# Designing a minibinder for Pleckstrin homology domain-containing family J member 1

Target sequence: MRYNEKELRALSRQPAEMAAELGMRGPKKGSVVKRRLVKLVVNFLFYFRTDEAEPLGALLLERCRVSQEEPSAFSISFLEDPERKYHFECCGQEQCQAWVEALRRARWGSDSLEVMSICGKASSSTGMRSRR

Starting binder: QRERLRNRAYRIYRRLLNIMYRRPGSEEAVRLFREVRHSYFRAIVSEDDEEAARFYAEAFRLSRELARLLAAQ

Modelled complex:
């Protein structure tokens, strides 16, 4: 993890761009949907057990795909780890669309930072291997 | 005082993110956005209030520069 636990806790306490109680299911086979407080801060998506101040975990929205699976459900999957897929259930289509848009925006912010760091001093970026 | 700086920085960061997501601008603009976000993150996690204030001040200065760049494009 690029960020330490103390830093993540501090970040989790910041004002959220968006926060709601959603149904959430992790990638582990056999996992079930549970109610979580889900909180978007910068490019992190924190999730909490309801009524707890400490986050249960966090997703760094970097090199990921946010997909609307159903009118009121979306998923987040990670390009470098296809098995790492999280499922979320909203109370309606408008909430789901708002979450998908906000998460894609956060992902863009995160990915743009990575692209800039890759292109810094590198002179070897030819594009030959990136024709896809 | 630190809370006030944080709330202001957060609002500015969100505004810049929303603008750039719709129209990213130049490579320079994206680079500046990266530095704003980094300074904001450092300020949030700093243990020392004076250090945090310095990172917030840096984030504000970079944000103004970025806003001017975006307005000129």

All structures and binding changes here come from computation, not measurement.

## 1. Binder position 20

What does changing methionine 20 to phenylalanine do to predicted binding? It impairs it. Met20, in the binder's first helix, rests against target Trp108, while the variant yields no reliable pose. A rigid ring may fit here less easily than a flexible chain. The starting design remains the parent, the best design so far.

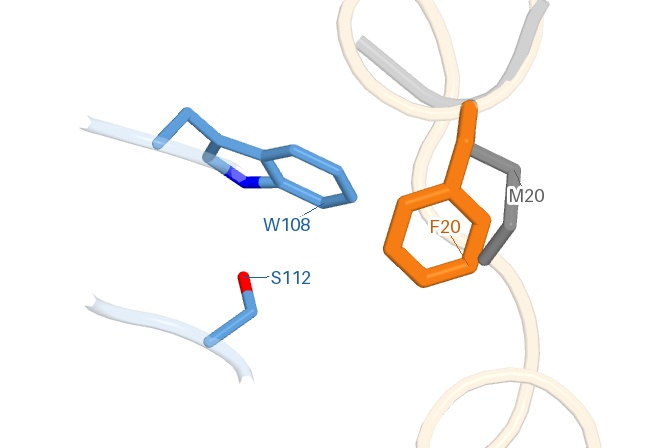
Methionine 20 to phenylalanine, overlaid on the parent's pose near Trp108 and Ser112, with the old side chain gray, the new one orange and target residues blue. Dashes in these pictures mark polar contacts in a single prediction; the text follows the consensus of the predictions, so the two can differ.

## 2. Binder position 44

How does isoleucine 44 to leucine change modelled binding? It boosts it greatly, and this variant becomes the parent. Both side chains pack from the second helix against target Leu11 and Gln14, but Leu44 adds a backbone hydrogen bond to Gln14. Elsewhere, binder Arg14 gains a salt bridge to target Glu17, binder Arg37 bonds to the Trp108 backbone, and binder Val45 reaches Ala10. Moving the side chain's branch outward may let the helix seat better.

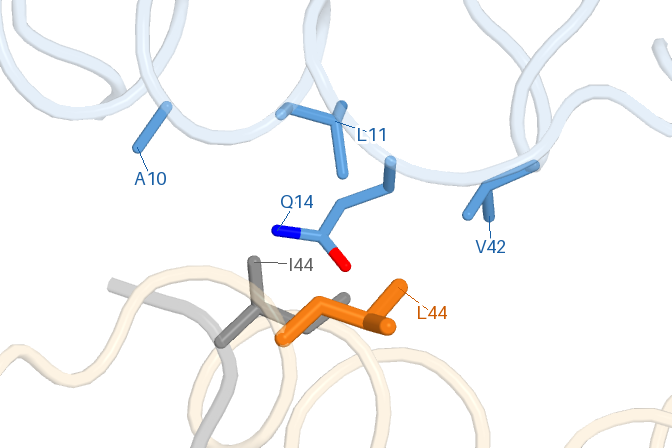
Isoleucine 44 to leucine beside target Ala10, Leu11, Gln14 and Val42.

## 3. Binder positions 17, 21 and 37

Do leucine 17 to tryptophan, tyrosine 21 to glutamate and arginine 37 to leucine reduce the predicted hold? Yes, sharply, so the parent stays. Leu17 and Tyr21 pack around target Arg105 and Trp108, while Arg37 touches Val42 and bonds to the Trp108 backbone. The variant has no dependable pose. Crowding, lost aromatic packing or the missing hydrogen bond could each contribute.

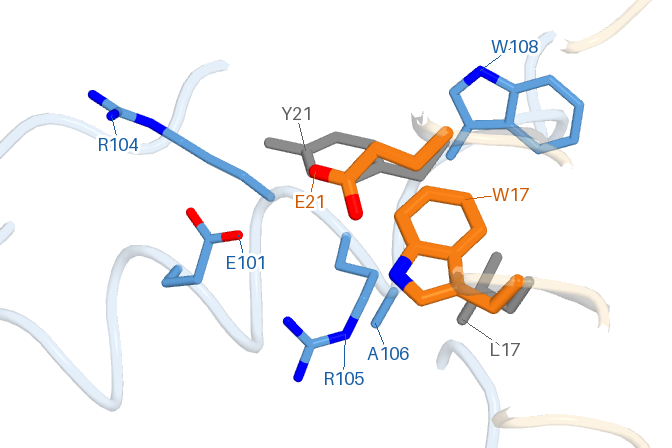
Leucine 17 to tryptophan and tyrosine 21 to glutamate, overlaid on the parent's pose near target Arg104, Arg105 and Trp108.

## 4. Binder positions 22, 38 and 41

With arginine 22 to glutamate, histidine 38 to aspartate and phenylalanine 41 to leucine, is the binder predicted to be stronger or weaker? Stronger, and all three edits carry forward. Neither Arg22 nor His38 has a steady contact. Glu22 forms a salt bridge with target Arg105, whereas Asp38 only grazes Tyr3. Leu41 keeps phenylalanine's contacts with target Tyr3, Leu11 and Phe44 and adds Val42. Charge pairing and better nonpolar fit are both plausible causes, but this trial cannot separate them.

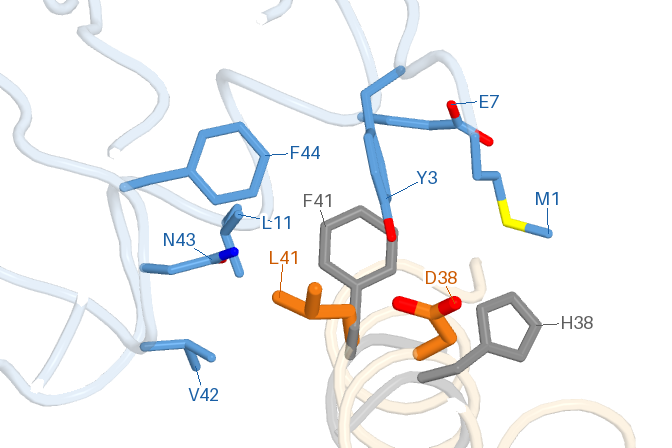
Phenylalanine 41 to leucine and histidine 38 to aspartate near target Tyr3, Leu11, Val42 and Phe44.

## 5. Binder positions 14, 17 and 20

What's the verdict on arginine 14 to phenylalanine, leucine 17 to alanine and methionine 20 to arginine? Very unfavourable: predicted binding falls steeply, and the edits are dropped. In the parent, Arg14 pairs with target Glu17, though it also lies near the like-charged Arg105, and Leu17 and Met20 cover target Trp108. No trustworthy pose emerges, perhaps because the salt bridge and nonpolar cover go together.

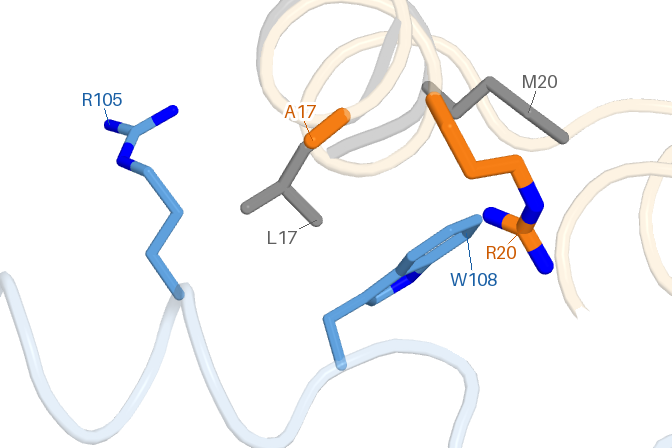
Methionine 20 to arginine and leucine 17 to alanine, overlaid on the parent's pose near target Arg105 and Trp108.

## 6. Binder position 59

Does alanine 59 to leucine affect predicted binding? Not appreciably, so the parent stays. Neither residue at this third-helix position steadily touches the target. Binder Glu47 stops packing against target Lys6, at no evident cost.

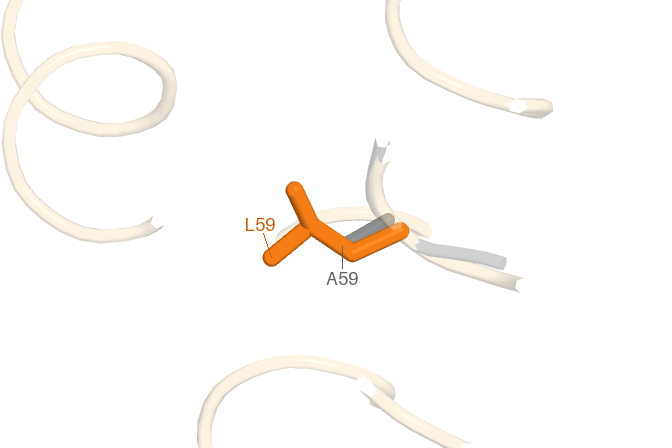
Alanine 59 to leucine, with no target residue close enough to draw.

## 7. Binder position 6

How does arginine 6 to glutamine change computed binding? It erodes it badly and is discarded. Arg6 lies against target Pro15, whereas the shorter Gln6 merely brushes Gln14. The pose shifts: binder Tyr10 gains contacts with Gln14 and Pro15, but Leu17 and Glu22 lose target Arg105, and Tyr21 loses Trp108. Arginine's long chain may hold the whole first helix in register.

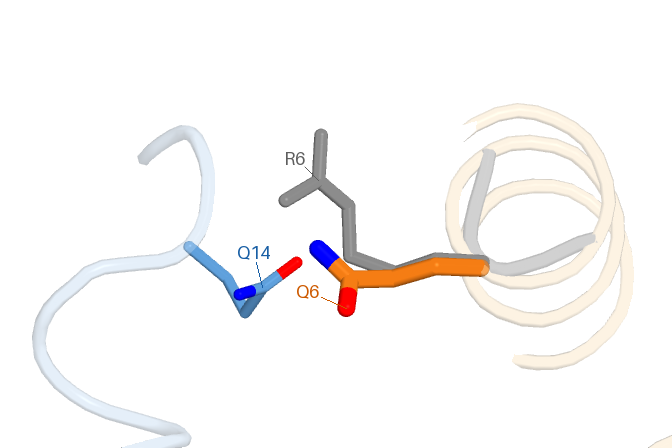
Arginine 6 to glutamine near target Gln14, with the old binder overlaid on the new pose.

## 8. Binder position 13

Does tyrosine 13 to glutamate loosen the expected hold? Yes, considerably, and the parent is kept. Tyr13 packs against target Val42, while the variant cannot be placed with confidence. A carboxylate is probably a poor substitute for a ring beside this nonpolar residue.

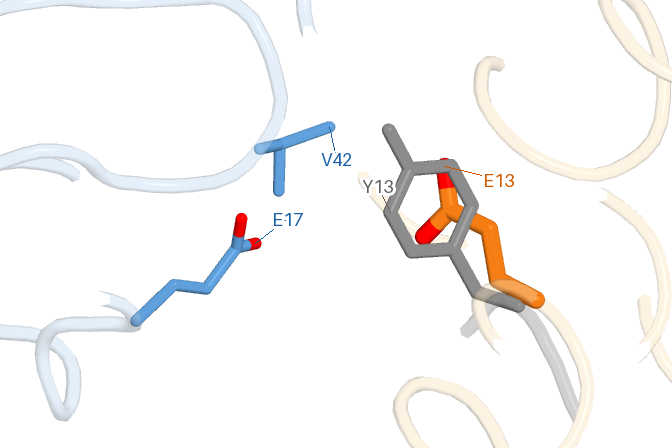
Tyrosine 13 to glutamate, overlaid on the parent's pose near target Glu17 and Val42.

## 9. Binder positions 21, 33 and 47

Do tyrosine 21 to tryptophan, phenylalanine 33 to leucine and glutamate 47 to asparagine make a stronger or weaker predicted binder? A much weaker one, so none is kept. In a shifted pose, Trp21 meets target Arg107 instead of Arg105 and Trp108. Leu33 still touches Trp108, but Asn47, in a loop, gives up the salt bridge to Lys6. Binder Met20 and Glu22 also lose their partners. The larger ring or the lost charge might drive the shift.

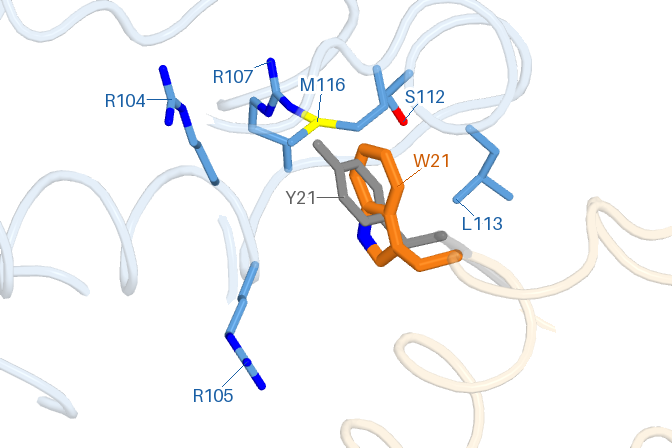
Tyrosine 21 to tryptophan near target Arg105 and Arg107, with the old binder overlaid on the new pose.

## 10. Binder positions 13, 37 and 47

What's the verdict on tyrosine 13 to phenylalanine, arginine 37 to phenylalanine and glutamate 47 to tyrosine? Unfavourable, with far weaker predicted binding, so the parent stands. Phe13 keeps target Val42. Phe37 packs against Val42, Asn43 and Gly109 but cannot make arginine's hydrogen bond, here to Ser110. Tyr47 touches Lys6 without a salt bridge. The pose moves, separating binder Glu22 from Arg105 and Leu41 from Leu11. Extra packing seems not to replace the polar links, though no single edit can be blamed.

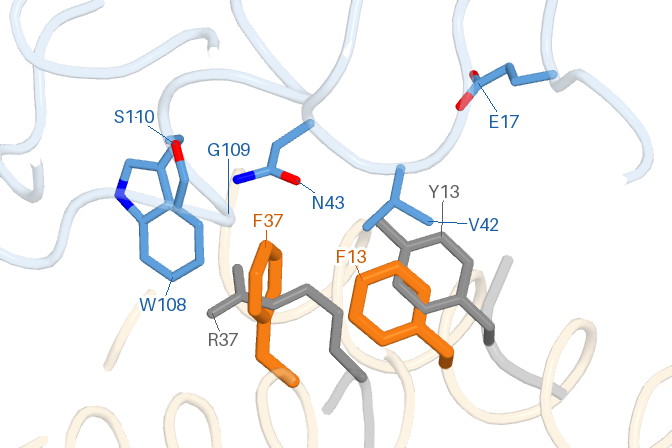
Arginine 37 to phenylalanine and tyrosine 13 to phenylalanine near target Val42, Asn43, Gly109 and Ser110.

## 11. Binder position 63

What does serine 63 to alanine do to modelled binding? Essentially nothing, and it is not adopted. This third-helix position has no steady target contact before or after.

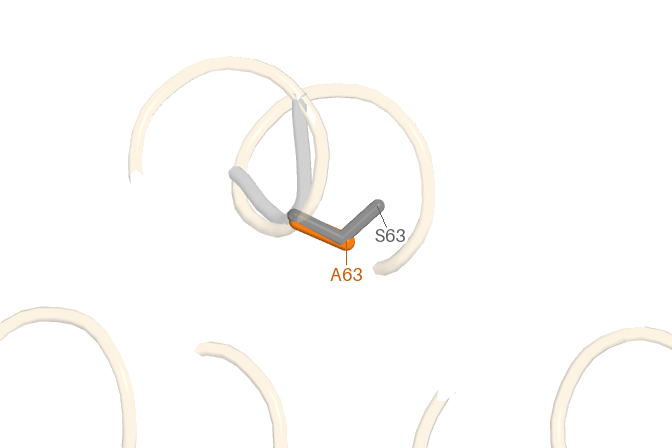
Serine 63 to alanine, with no target residue near enough to show.

## 12. Binder position 21

How does tyrosine 21 to phenylalanine change predicted binding? It leaves it about as is, and tyrosine stays. Both rings pack against target Arg105 and Trp108, suggesting that the ring matters more than its hydroxyl.

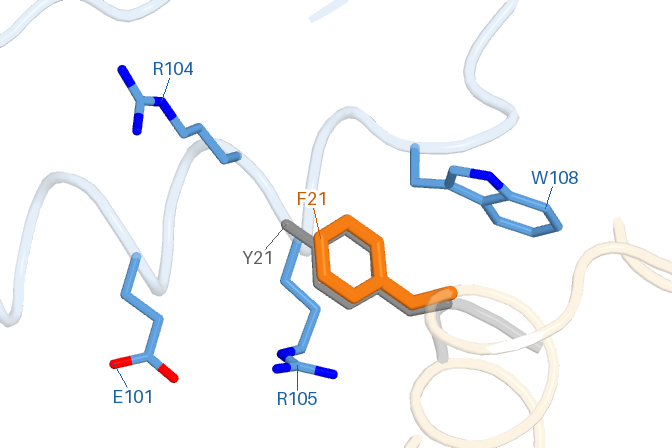
Tyrosine 21 to phenylalanine beside target Arg104, Arg105 and Trp108.

## 13. Binder position 40

Does tyrosine 40 to leucine reduce the predicted hold? No, the hold becomes firmer, giving a new parent. Both residues pack from the second helix against target Val42, and binder Tyr10 now rests on target Pro15 and hydrogen-bonds to its backbone. A compact nonpolar side chain may suit Val42 while letting the first helix settle.

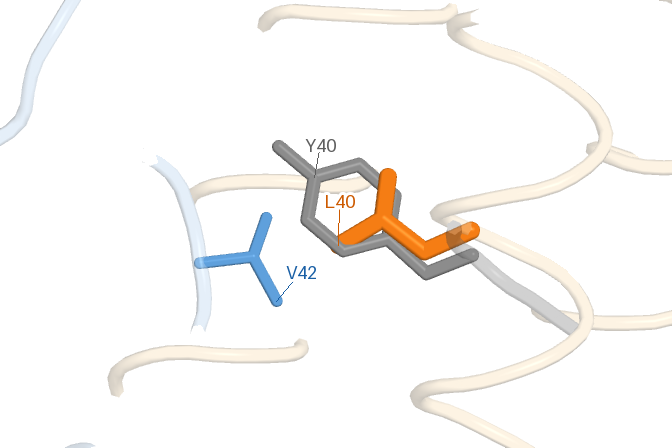
Tyrosine 40 to leucine beside target Val42.

## 14. Binder position 38

Is the aspartate 38 to histidine variant expected to bind more strongly or more weakly? Neither; it is about equivalent, so aspartate stays. Asp38 touches target Met1 in this parent, while His38 only skims Tyr3. This reversal suggests that the gain in trial 4 owes more to Glu22, Leu41 or both.

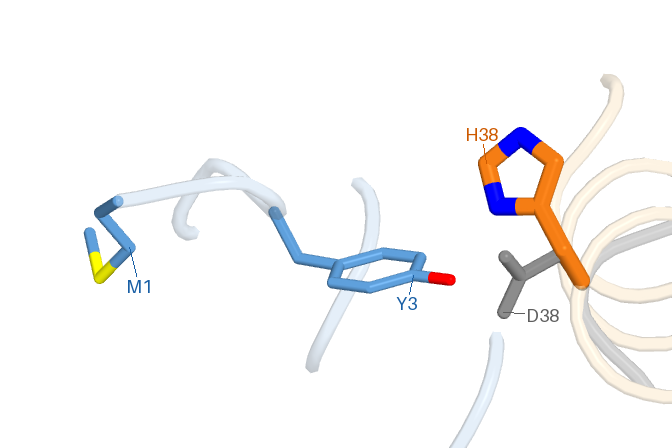
Aspartate 38 to histidine near target Met1 and Tyr3.

## 15. Binder positions 10, 20 and 41

What's the verdict on tyrosine 10 to methionine, methionine 20 to leucine and leucine 41 to phenylalanine? Unfavourable, with weaker computed binding, and the parent is retained. Met10 loses tyrosine's hydrogen bond to target Pro15 and hardly touches it. Leu20 keeps Trp108, though binder Pro24 loses it. Phe41 trades target Val42 for Glu7. The lost hydrogen bond is one possible cause, but the edits are not tested separately.

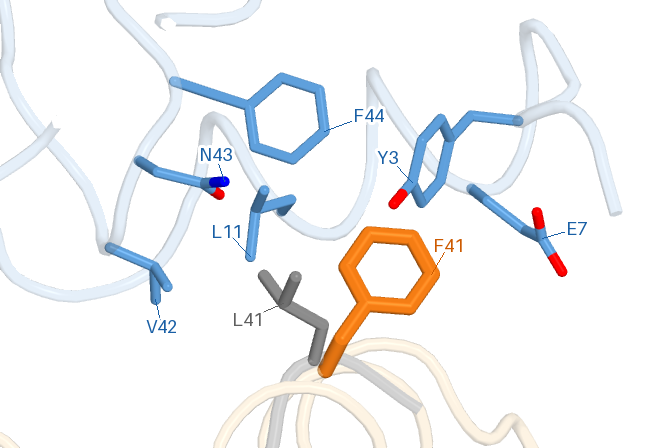
Leucine 41 to phenylalanine near target Tyr3, Glu7, Leu11, Val42 and Phe44.

## 16. Binder position 40

What does leucine 40 to lysine do to predicted binding? It impairs it, so leucine stays. Lys40 scarcely reaches target Val42, and binder Tyr10 leaves Pro15 for Glu17. Since leucine outperforms both tyrosine and lysine, this position appears to prefer a compact, uncharged side chain.

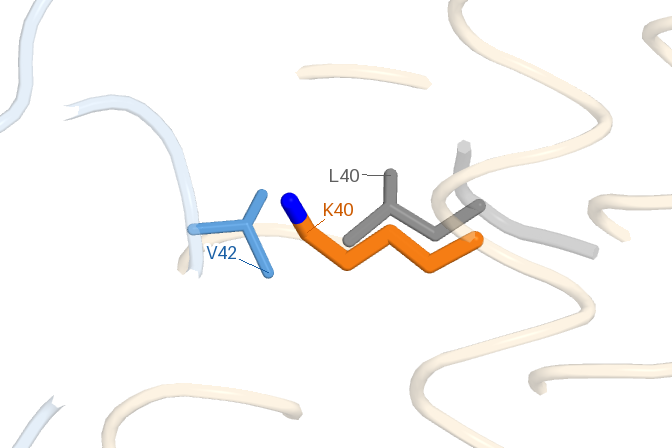
Leucine 40 to lysine beside target Val42.

## The best design

The design from trial 13 is the best overall, with a confidently modelled interface and far stronger predicted binding than the start. It carries arginine 22 to glutamate, histidine 38 to aspartate, tyrosine 40 to leucine, phenylalanine 41 to leucine and isoleucine 44 to leucine.

Final binder: QRERLRNRAYRIYRRLLNIMYERPGSEEAVRLFREVRDSLLRALVSEDDEEAARFYAEAFRLSRELARLLAAQ

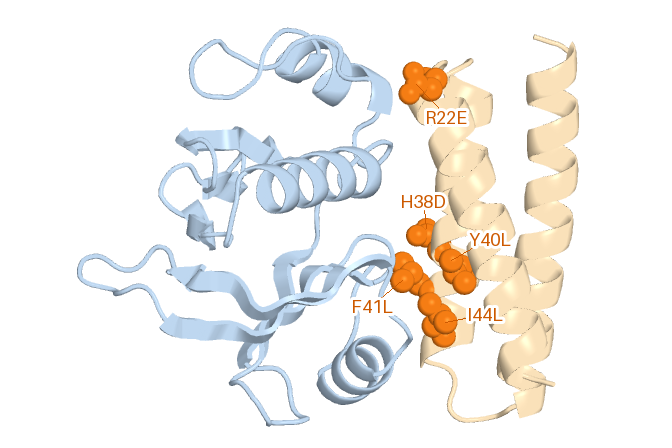
The final complex, with the target pale blue, the binder pale orange and side chains that differ from the start as orange spheres.

## What this target wants

The predictions favor leucines on the binder's second helix: Leu44 against target Leu11 and Gln14, and Leu40 against Val42. Leu41 fits between Tyr3, Leu11, Val42 and Phe44, although its own benefit is not isolated.

They also favor nonpolar cover for target Trp108, supplied by binder Leu17, Met20, Phe33 and a tyrosine or phenylalanine at 21. Binder Arg6 and Tyr10 lie against target Pro15, and binder Tyr13 against Val42.

Polar links surround this packing. Binder Arg14, Glu22, Arg42 and Glu47 pair with target Glu17, Arg105, Glu7 and Lys6 respectively, and binder Arg37 bonds to the Trp108 backbone. None of these is tested alone.

The predictions argue against glutamate at binder position 13, lysine at 40, glutamine at 6 and phenylalanine at 20. The edits tried at 38, 59 and 63 make little difference.